Designing a minibinder against a gammaproteobacterial DNA-binding protein

A protein surface rich in arginine, glutamine and serine is already well served by water. To settle there, a binder must repay the cost of displacing that water through close packing, hydrogen bonds or matched charges. The target posing this problem is a DNA-binding protein from Gammaproteobacteria, or possibly one domain of it.

Target sequence: MPNTSITEQARQQARENLVKRGQSAKDFAEQHNLNPSTVYAVLSGQSRCRRGEAHRAAVLLGIKDGVIEQ

Starting minibinder, 77 residues: GPPDDEEDPRLAYEFLQAVGRGASLDTLKRIYDRSRDRSMIENLENMIELHPSDDPGFDAERARAKIEALKAIVAAQ

Predicted complex (target, then binder):
């Protein structure tokens, strides 16, 4: 699947990667200065990740390609 | 805090917290109905492992049991 779109397959891979690293969604959020609720919404599929913090989270999680600002 | 844009991301977080903290099945059903996402229950199972292990108010076994009960209710529809 293209990295420029959001797919459930990409979200599942991101969730599995976090589990393999022993990293919680909260740990990821803290590492990247994101709200934990945003990371949960992105990983669950609730967020469309169009802009703002959800977009940034999706890019950092490897779910989509994009430009982010730190 | 919630994002300020297109969506309220708190729903997924609220759902995970509710299952892990022993919310009633009626409450869980209402959250599920608000989600408009039939796959959210399935994805939520995987998110239990992503919750911090040092949260004493969150019970992973209870969360899994609640999810299974909710699946049964939804499947009966």
């Amino acid at each position: 699947m293209p990295n420029t779109s959001i797919t459930e397959q990409a979200r599942q891979q991101a969730r599995e990667n976090l589990v393999k690293r022993g990293q919680s969604a909260k740990d990821f959020a803290e590492q990247h200065n994101l709200n934990p609720s945003t990371v949960y919404a992105v990983l669950s599929g609730q967020s469309r990740c169009r802009r703002g913090e959800a977009h940034r989270a999706a890019v950092l999680l490897g779910i989509k390609d994009g430009v982010i600002e730190q | 805090g919630p994002p300020d844009d297109e969506e309220d991301p708190r729903l997924a977080y609220e759902f995970l917290q509710a299952v892990g903290r022993g919310a009633s099945l009626d409450t869980l059903k209402r959250i599920y109905d608000r989600s408009r996402d039939r796959s959210m229950i399935e994805n939520l199972e995987n998110m239990i492992e992503l919750h911090p292990s040092d949260d004493p108010g969150f019970d992973a076994e209870r969360a899994r049991a609640k999810i299974e009960a909710l699946k049964a209710i939804v499947a009966a529809q």

All structures and effects on binding described here come from computational prediction, and none from a laboratory experiment. Each mutant is made from the best design so far, initially the starting design, which has no reliably predicted position on the target. Swaps are always in the binder, and target residues are labelled as such.

1. The change is E49->F, and the predicted verdict is destabilizing for binding. An acidic side chain in helix 3 gives way to a large hydrophobic ring. Neither version has a dependable placement on the target, so contacts cannot explain the loss, and the starting design stays.

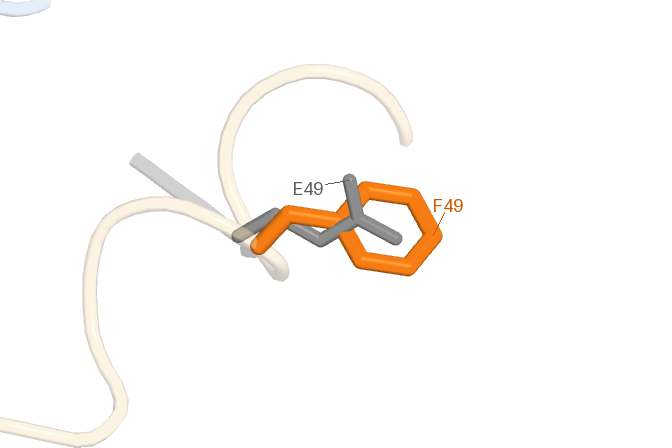
E49->F, with the old binder laid onto the new pose, the old side chain gray and the new one orange; target residues, blue in close-ups, are too distant to be drawn here. These views use one predicted model apiece and draw its polar contacts as dashes; the text counts only contacts that most of the models share.

2. So, the mutant with Y13->V, E49->F and H51->Y versus the best design so far: it is predicted to bind more weakly. Helix 1 loses an aromatic ring, while helix 3 takes on two bulkier side chains. The docking remains uncertain, and the added swaps fail to turn E49->F into a gain.

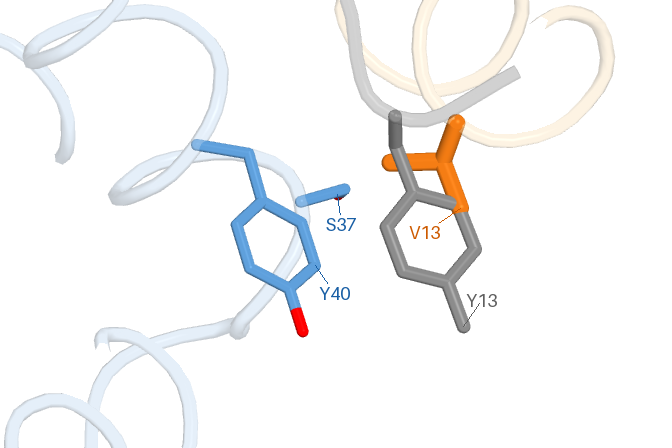
Y13->V, with target S37 and Y40.

3. For the Y13->I mutant, the computed verdict is an impaired binder. Isoleucine keeps this helix 1 position hydrophobic but lacks tyrosine's flat ring and hydroxyl. One of those features may matter, although there is no trustworthy complex in which to check.

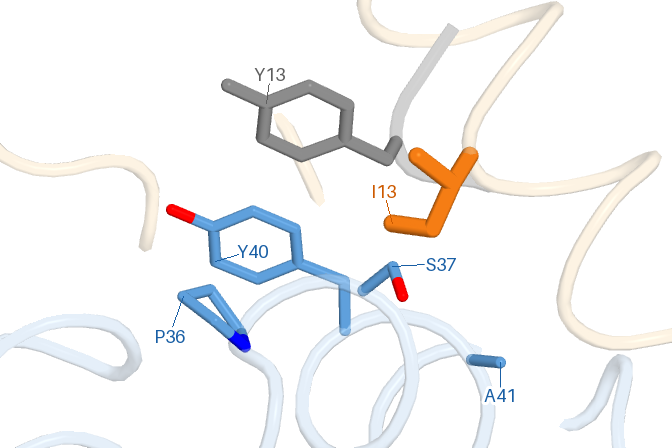
Y13->I, with target P36, S37, Y40 and A41.

4. The binder with D5->Y and A12->L is predicted to be a comparable hit to the best design so far. Both swaps add hydrophobic bulk, one in the opening loop and one in helix 1, yet the binder still finds no definite seat. Neither is carried forward.

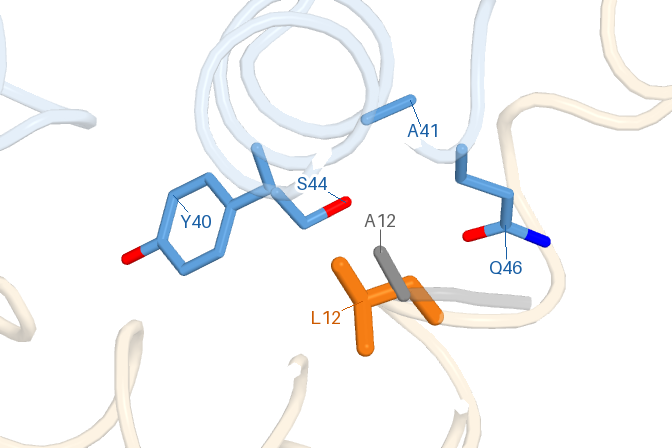
A12->L, with target Y40, A41, S44 and Q46.

5. The changes are D8->S, L11->Q and A12->E, and the modelled verdict is destabilizing for binding. The loop loses an acid, and the start of helix 1 becomes more polar. With the docking unresolved, the loss cannot be traced to any one swap or contact.

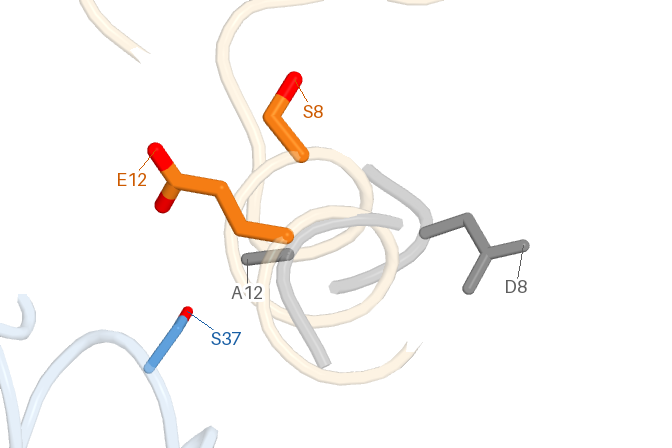
A12->E and D8->S, with target S37 and the old binder laid onto the new pose.

6. Set against the best design so far, the mutant with Y13->S, E49->Y and H51->L is expected to bind more weakly. Helix 1 trades its tyrosine for a small polar residue, while helix 3 grows more hydrophobic. Removing Y13 again accompanies a loss, but there are no reliable contacts to say why.

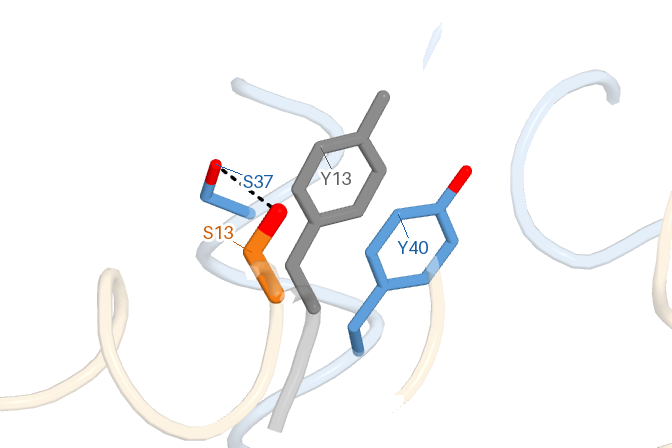
Y13->S, with target S37 and Y40.

7. For the mutant with E7->D and E49->R, the predicted verdict is an impaired binder. One swap shortens an acidic loop side chain, and the other reverses a charge in helix 3. Extra positive charge might suit an arginine-rich target poorly, but the placement is too uncertain to confirm this. The starting design remains in place.

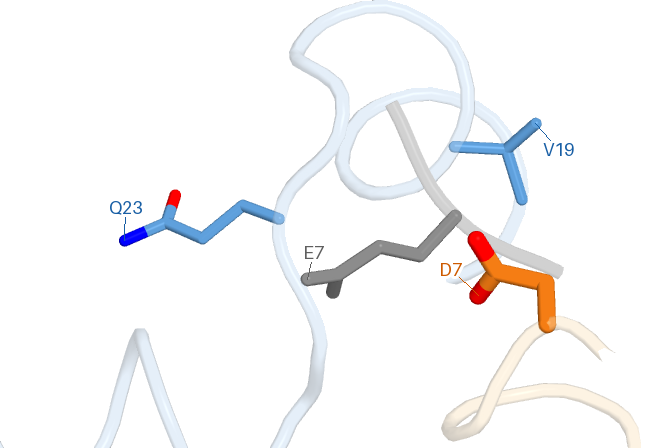
E7->D, with target V19 and Q23 and the old binder laid onto the new pose.

8. The binder with N43->Y, S53->L and D54->E is predicted to be a far stronger hit than the best design so far. A well-defined complex appears, with all three new helix 3 residues touching the target. Y43 lies against target S44, G45 and Q46, L53 rests on target G22, Q23 and S24, and E54 hydrogen-bonds to the backbone of target A25 and K26. Glycine leaves a loop's backbone accessible, which plausibly suits large side chains such as tyrosine and leucine, and glutamate reaches farther than aspartate. The credit belongs to the set, and all three swaps are carried forward.

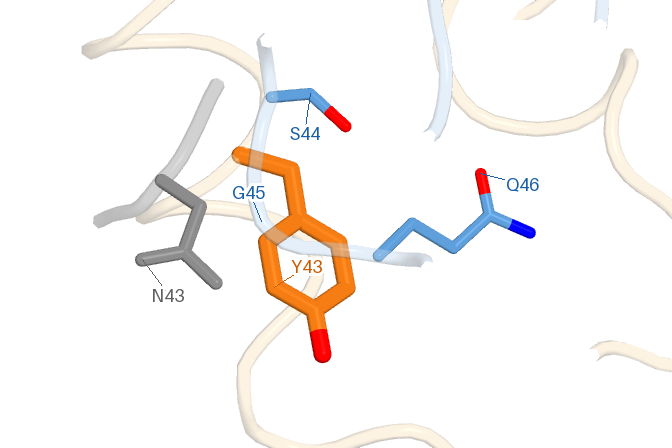
N43->Y, with target S44, G45 and Q46 and the old binder laid onto the new pose.

9. The change is P9->A, and the computed verdict is strongly destabilizing for binding. At the start of helix 1, P9 sits against target S37, whereas alanine meets target A41 instead. Proline's ring both supplies a packing surface and restricts the backbone, so it may help set how this helix approaches the target. P9 stays.

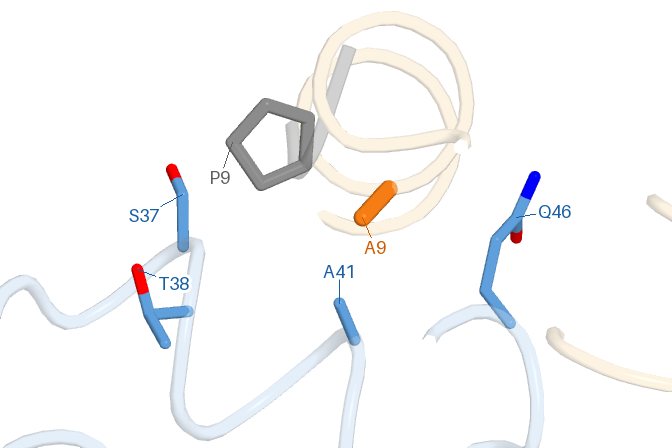
P9->A, with target S37, T38, A41 and Q46.

10. So, the L16->F mutant versus the best design so far: it is predicted to bind more tightly. In helix 1, leucine only grazes target Y40, while phenylalanine packs against it, probably because a broad ring suits an aromatic partner. Binder Y13 also gains contact with target P36. In exchange, L50 leaves target V19, L53 leaves target Q23, and H51 loses its hydrogen bond to target Y40. The swap is kept.

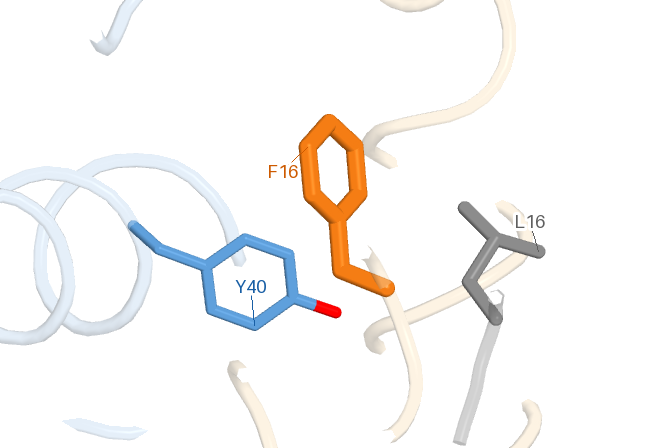
L16->F, with target Y40.

11. For the mutant with G1->E and E7->A, the modelled verdict is an impaired binder. Both positions lie in the opening loop. Position 1 makes no lasting contact in either form, and position 7 merely brushes target Q46 before and after. Binder D5 gains contact with target R50, so the contacts do not explain the loss.

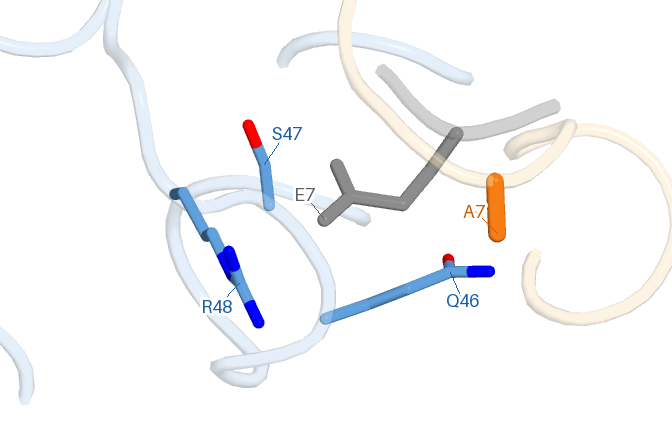
E7->A, with target Q46, S47 and R48.

12. The binder with D8->N is predicted to be a far weaker hit than the best design so far. D8, in the loop just before helix 1, hydrogen-bonds through its backbone to target Q46, while the mutant no longer docks convincingly. Asparagine has the same backbone and nearly the same shape, so the carboxylate probably matters indirectly, perhaps by steadying the start of the helix or complementing the target's positive charge.

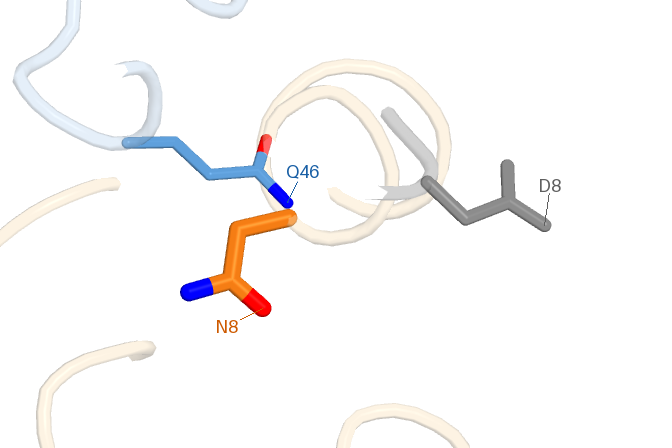
D8->N, with target Q46 and the mutant laid onto the earlier design's pose.

13. The change is E54->K, and the predicted verdict is strongly destabilizing for binding. E54 in helix 3 rests against target S24, and with lysine the binder has no dependable placement. The earlier hydrogen bonds to the backbone of target A25 and K26 suggest a spot that suits an acceptor. Lysine's side chain cannot play that role and may also be repelled by target K26.

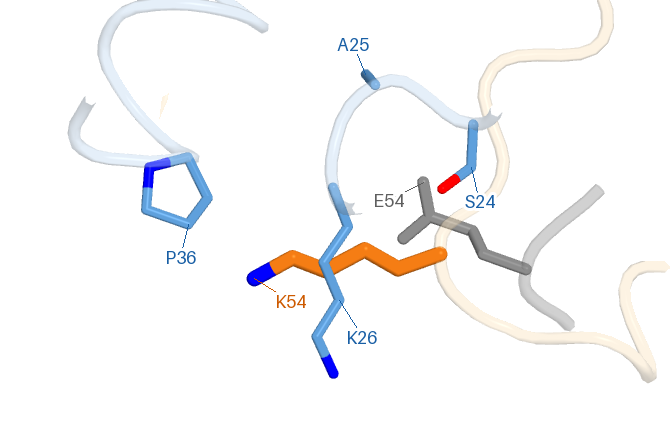
E54->K, with target S24, A25, K26 and P36 and the mutant laid onto the earlier design's pose.

14. Set against the best design so far, which now carries F16, the P9->A mutant is expected to bind far more weakly. Proline again starts out against target S37, and this time its removal leaves the whole docking uncertain. The added packing farther along helix 1 apparently cannot make up for it.

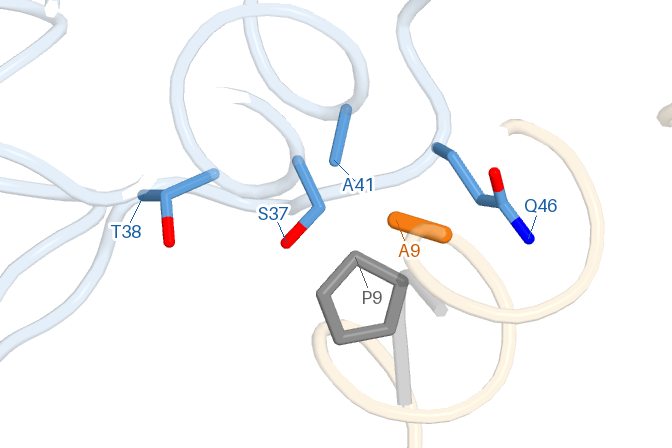
P9->A, with target S37, T38, A41 and Q46.

15. For the mutant with I41->L and E49->P, the computed verdict is an improved binder. Both positions are in helix 3. Residue 41 has no persistent target contact in either form, and where E49 packs against target V19, proline only skims it. The contacts therefore do not explain the gain. Proline often bends or ends a helix, so a change in the binder's shape is possible, but neither swap is tested alone. Both are carried forward.

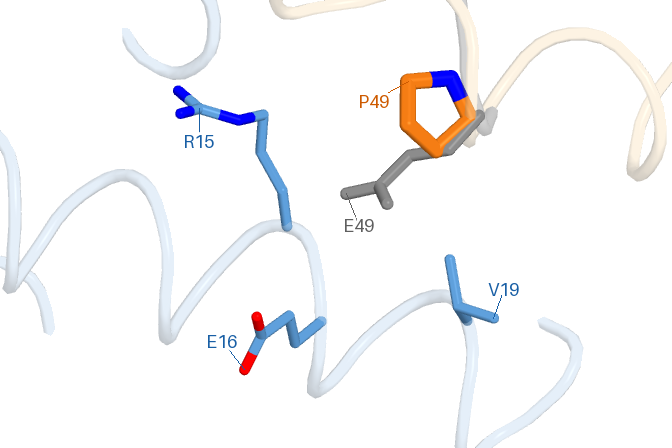
E49->P, with target R15, E16 and V19.

16. The binder with E7->R and N46->K is predicted to be a far weaker hit than the best design so far. In the loop, E7 lightly touches target Q46, whereas arginine brings a like charge close to target R48. In helix 3, N46 packs against target R15, hydrogen-bonds to it through the binder backbone, and also bonds to the backbone of target S44. Lysine keeps the packing and forms a salt bridge with target E8, but loses both hydrogen bonds. Elsewhere, binder P9, Y13 and L50 lose contacts, while R10, L50 and H51 gain others. Repulsion and lost hydrogen bonds may together outweigh the salt bridge.

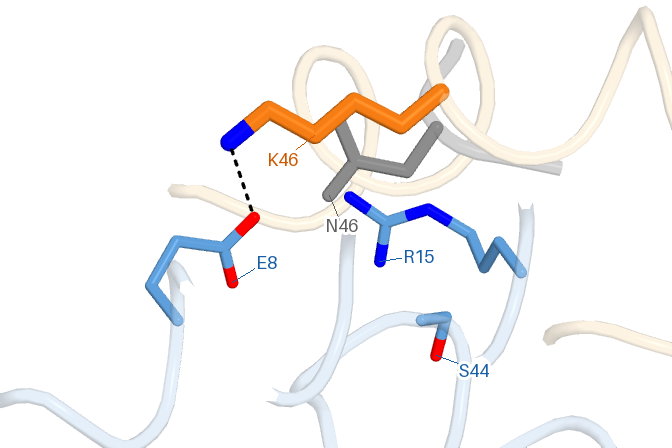
N46->K, with target E8, R15 and S44.

17. The change is Y13->L, and the modelled verdict is strongly destabilizing for binding. From helix 1, tyrosine spans target P36, S37 and Y40, but leucine reaches only the last of these. Binder L53 shifts from target V19 to Q23, and new hydrogen bonds from H51 to target Y40 and from E54 to the backbone of target A25 do not compensate. The ring's breadth probably matters, which also fits the earlier mutants with valine, isoleucine or serine here.

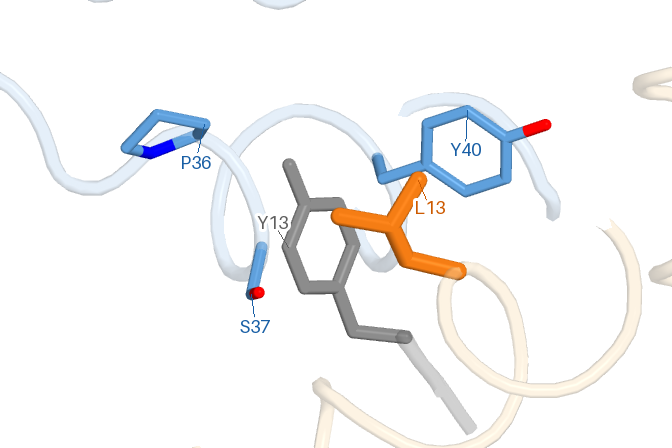
Y13->L, with target P36, S37 and Y40.

18. So, the mutant with A12->H, N46->D and P49->L versus the best design so far: it is predicted to bind far more weakly. In helix 1, A12 hardly reaches target Q46, while histidine packs against target Y40 and Q46. In helix 3, L49 replaces proline's light touch with packing on target R15 and V19. However, D46 loses the hydrogen bond to the backbone of target S44 and puts a negative charge near target E8, and binder L50 leaves target L18. The aspartate is a plausible cause, though the three swaps are not separated.

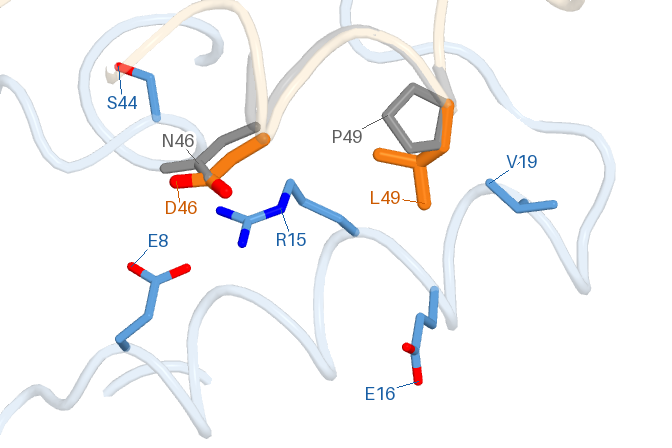
N46->D and P49->L, with target E8, R15, E16, V19 and S44.

19. For the L50->V mutant, the predicted verdict is a severely impaired binder. Valine in helix 3 retains leucine's contacts with target R15 and L18, and adds packing and a backbone-to-backbone hydrogen bond with target A25. Binder M40 gains target Q46 and H51 gains target Y40, but P9 loses target S37, and L53 loses target V19 and S24. The shorter, branched side chain may reseat the binder at the expense of these other contacts.

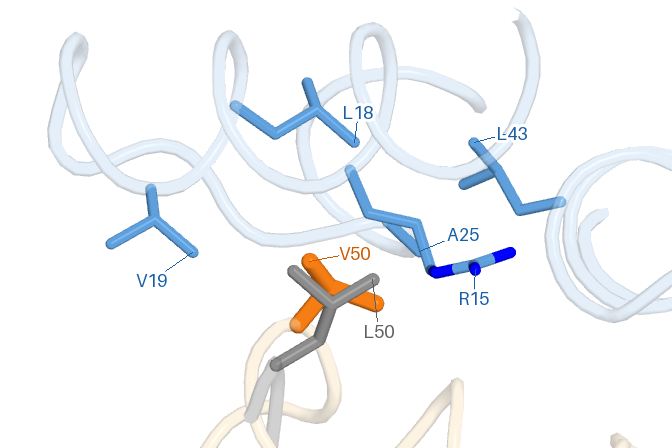
L50->V, with target R15, L18, V19, A25 and L43.

The best design overall is mutant 15, which carries L16->F, I41->L, N43->Y, E49->P, S53->L and D54->E. It is predicted to bind far better than the starting design, with a confidently modelled interface.

Final sequence: GPPDDEEDPRLAYEFFQAVGRGASLDTLKRIYDRSRDRSMLEYLENMIPLHPLEDPGFDAERARAKIEALKAIVAAQ

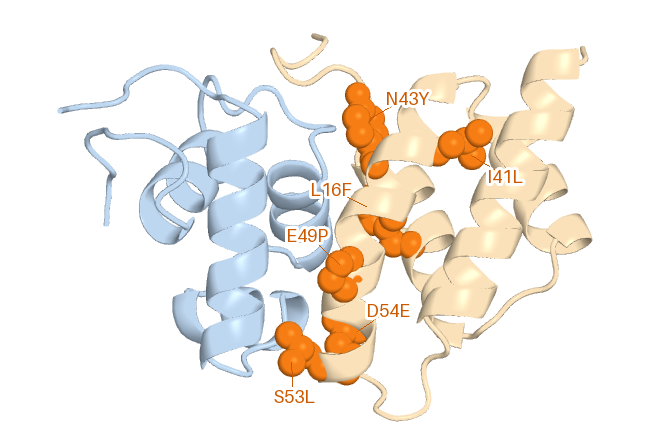
The whole final complex, with the target pale blue, the binder pale orange and the side chains that differ from the start as orange spheres.

The predictions favor a binder that covers target Y40 and its neighbours with broad aromatic side chains from helix 1. Y13 spans target P36, S37 and Y40, and F16 meets target Y40 and S44, with leucine faring worse at both positions. At the start of this helix, they favor aspartate at position 8 and a rigid proline at 9, against target S37.

On helix 3, the favored design places an aromatic Y43 over the target loop around G45, and a neutral amide, N46, between target R15 and S44. Hydrophobic side chains follow: M47 on target Y40, L43 and S44, L50 on target R15 and L18, and L53 on target V19, G22 and S24. The acidic E54 lies against target S24 and hydrogen-bonds to target Y40. Support for binder Y43, L53, L41 and P49 comes only from combined swaps, while M47 and E6, which touches target R48, are never varied.

The predictions argue against removing the ring at binder position 13 or the proline at 9, neutralizing 8, shortening 50 or reversing the charge at 54. Less directly, they disfavor either charge at 46 and a positive charge at 7. Above all, they favor preserving the fit of both helices together, since contacts gained in one place often fail to repay those lost in another.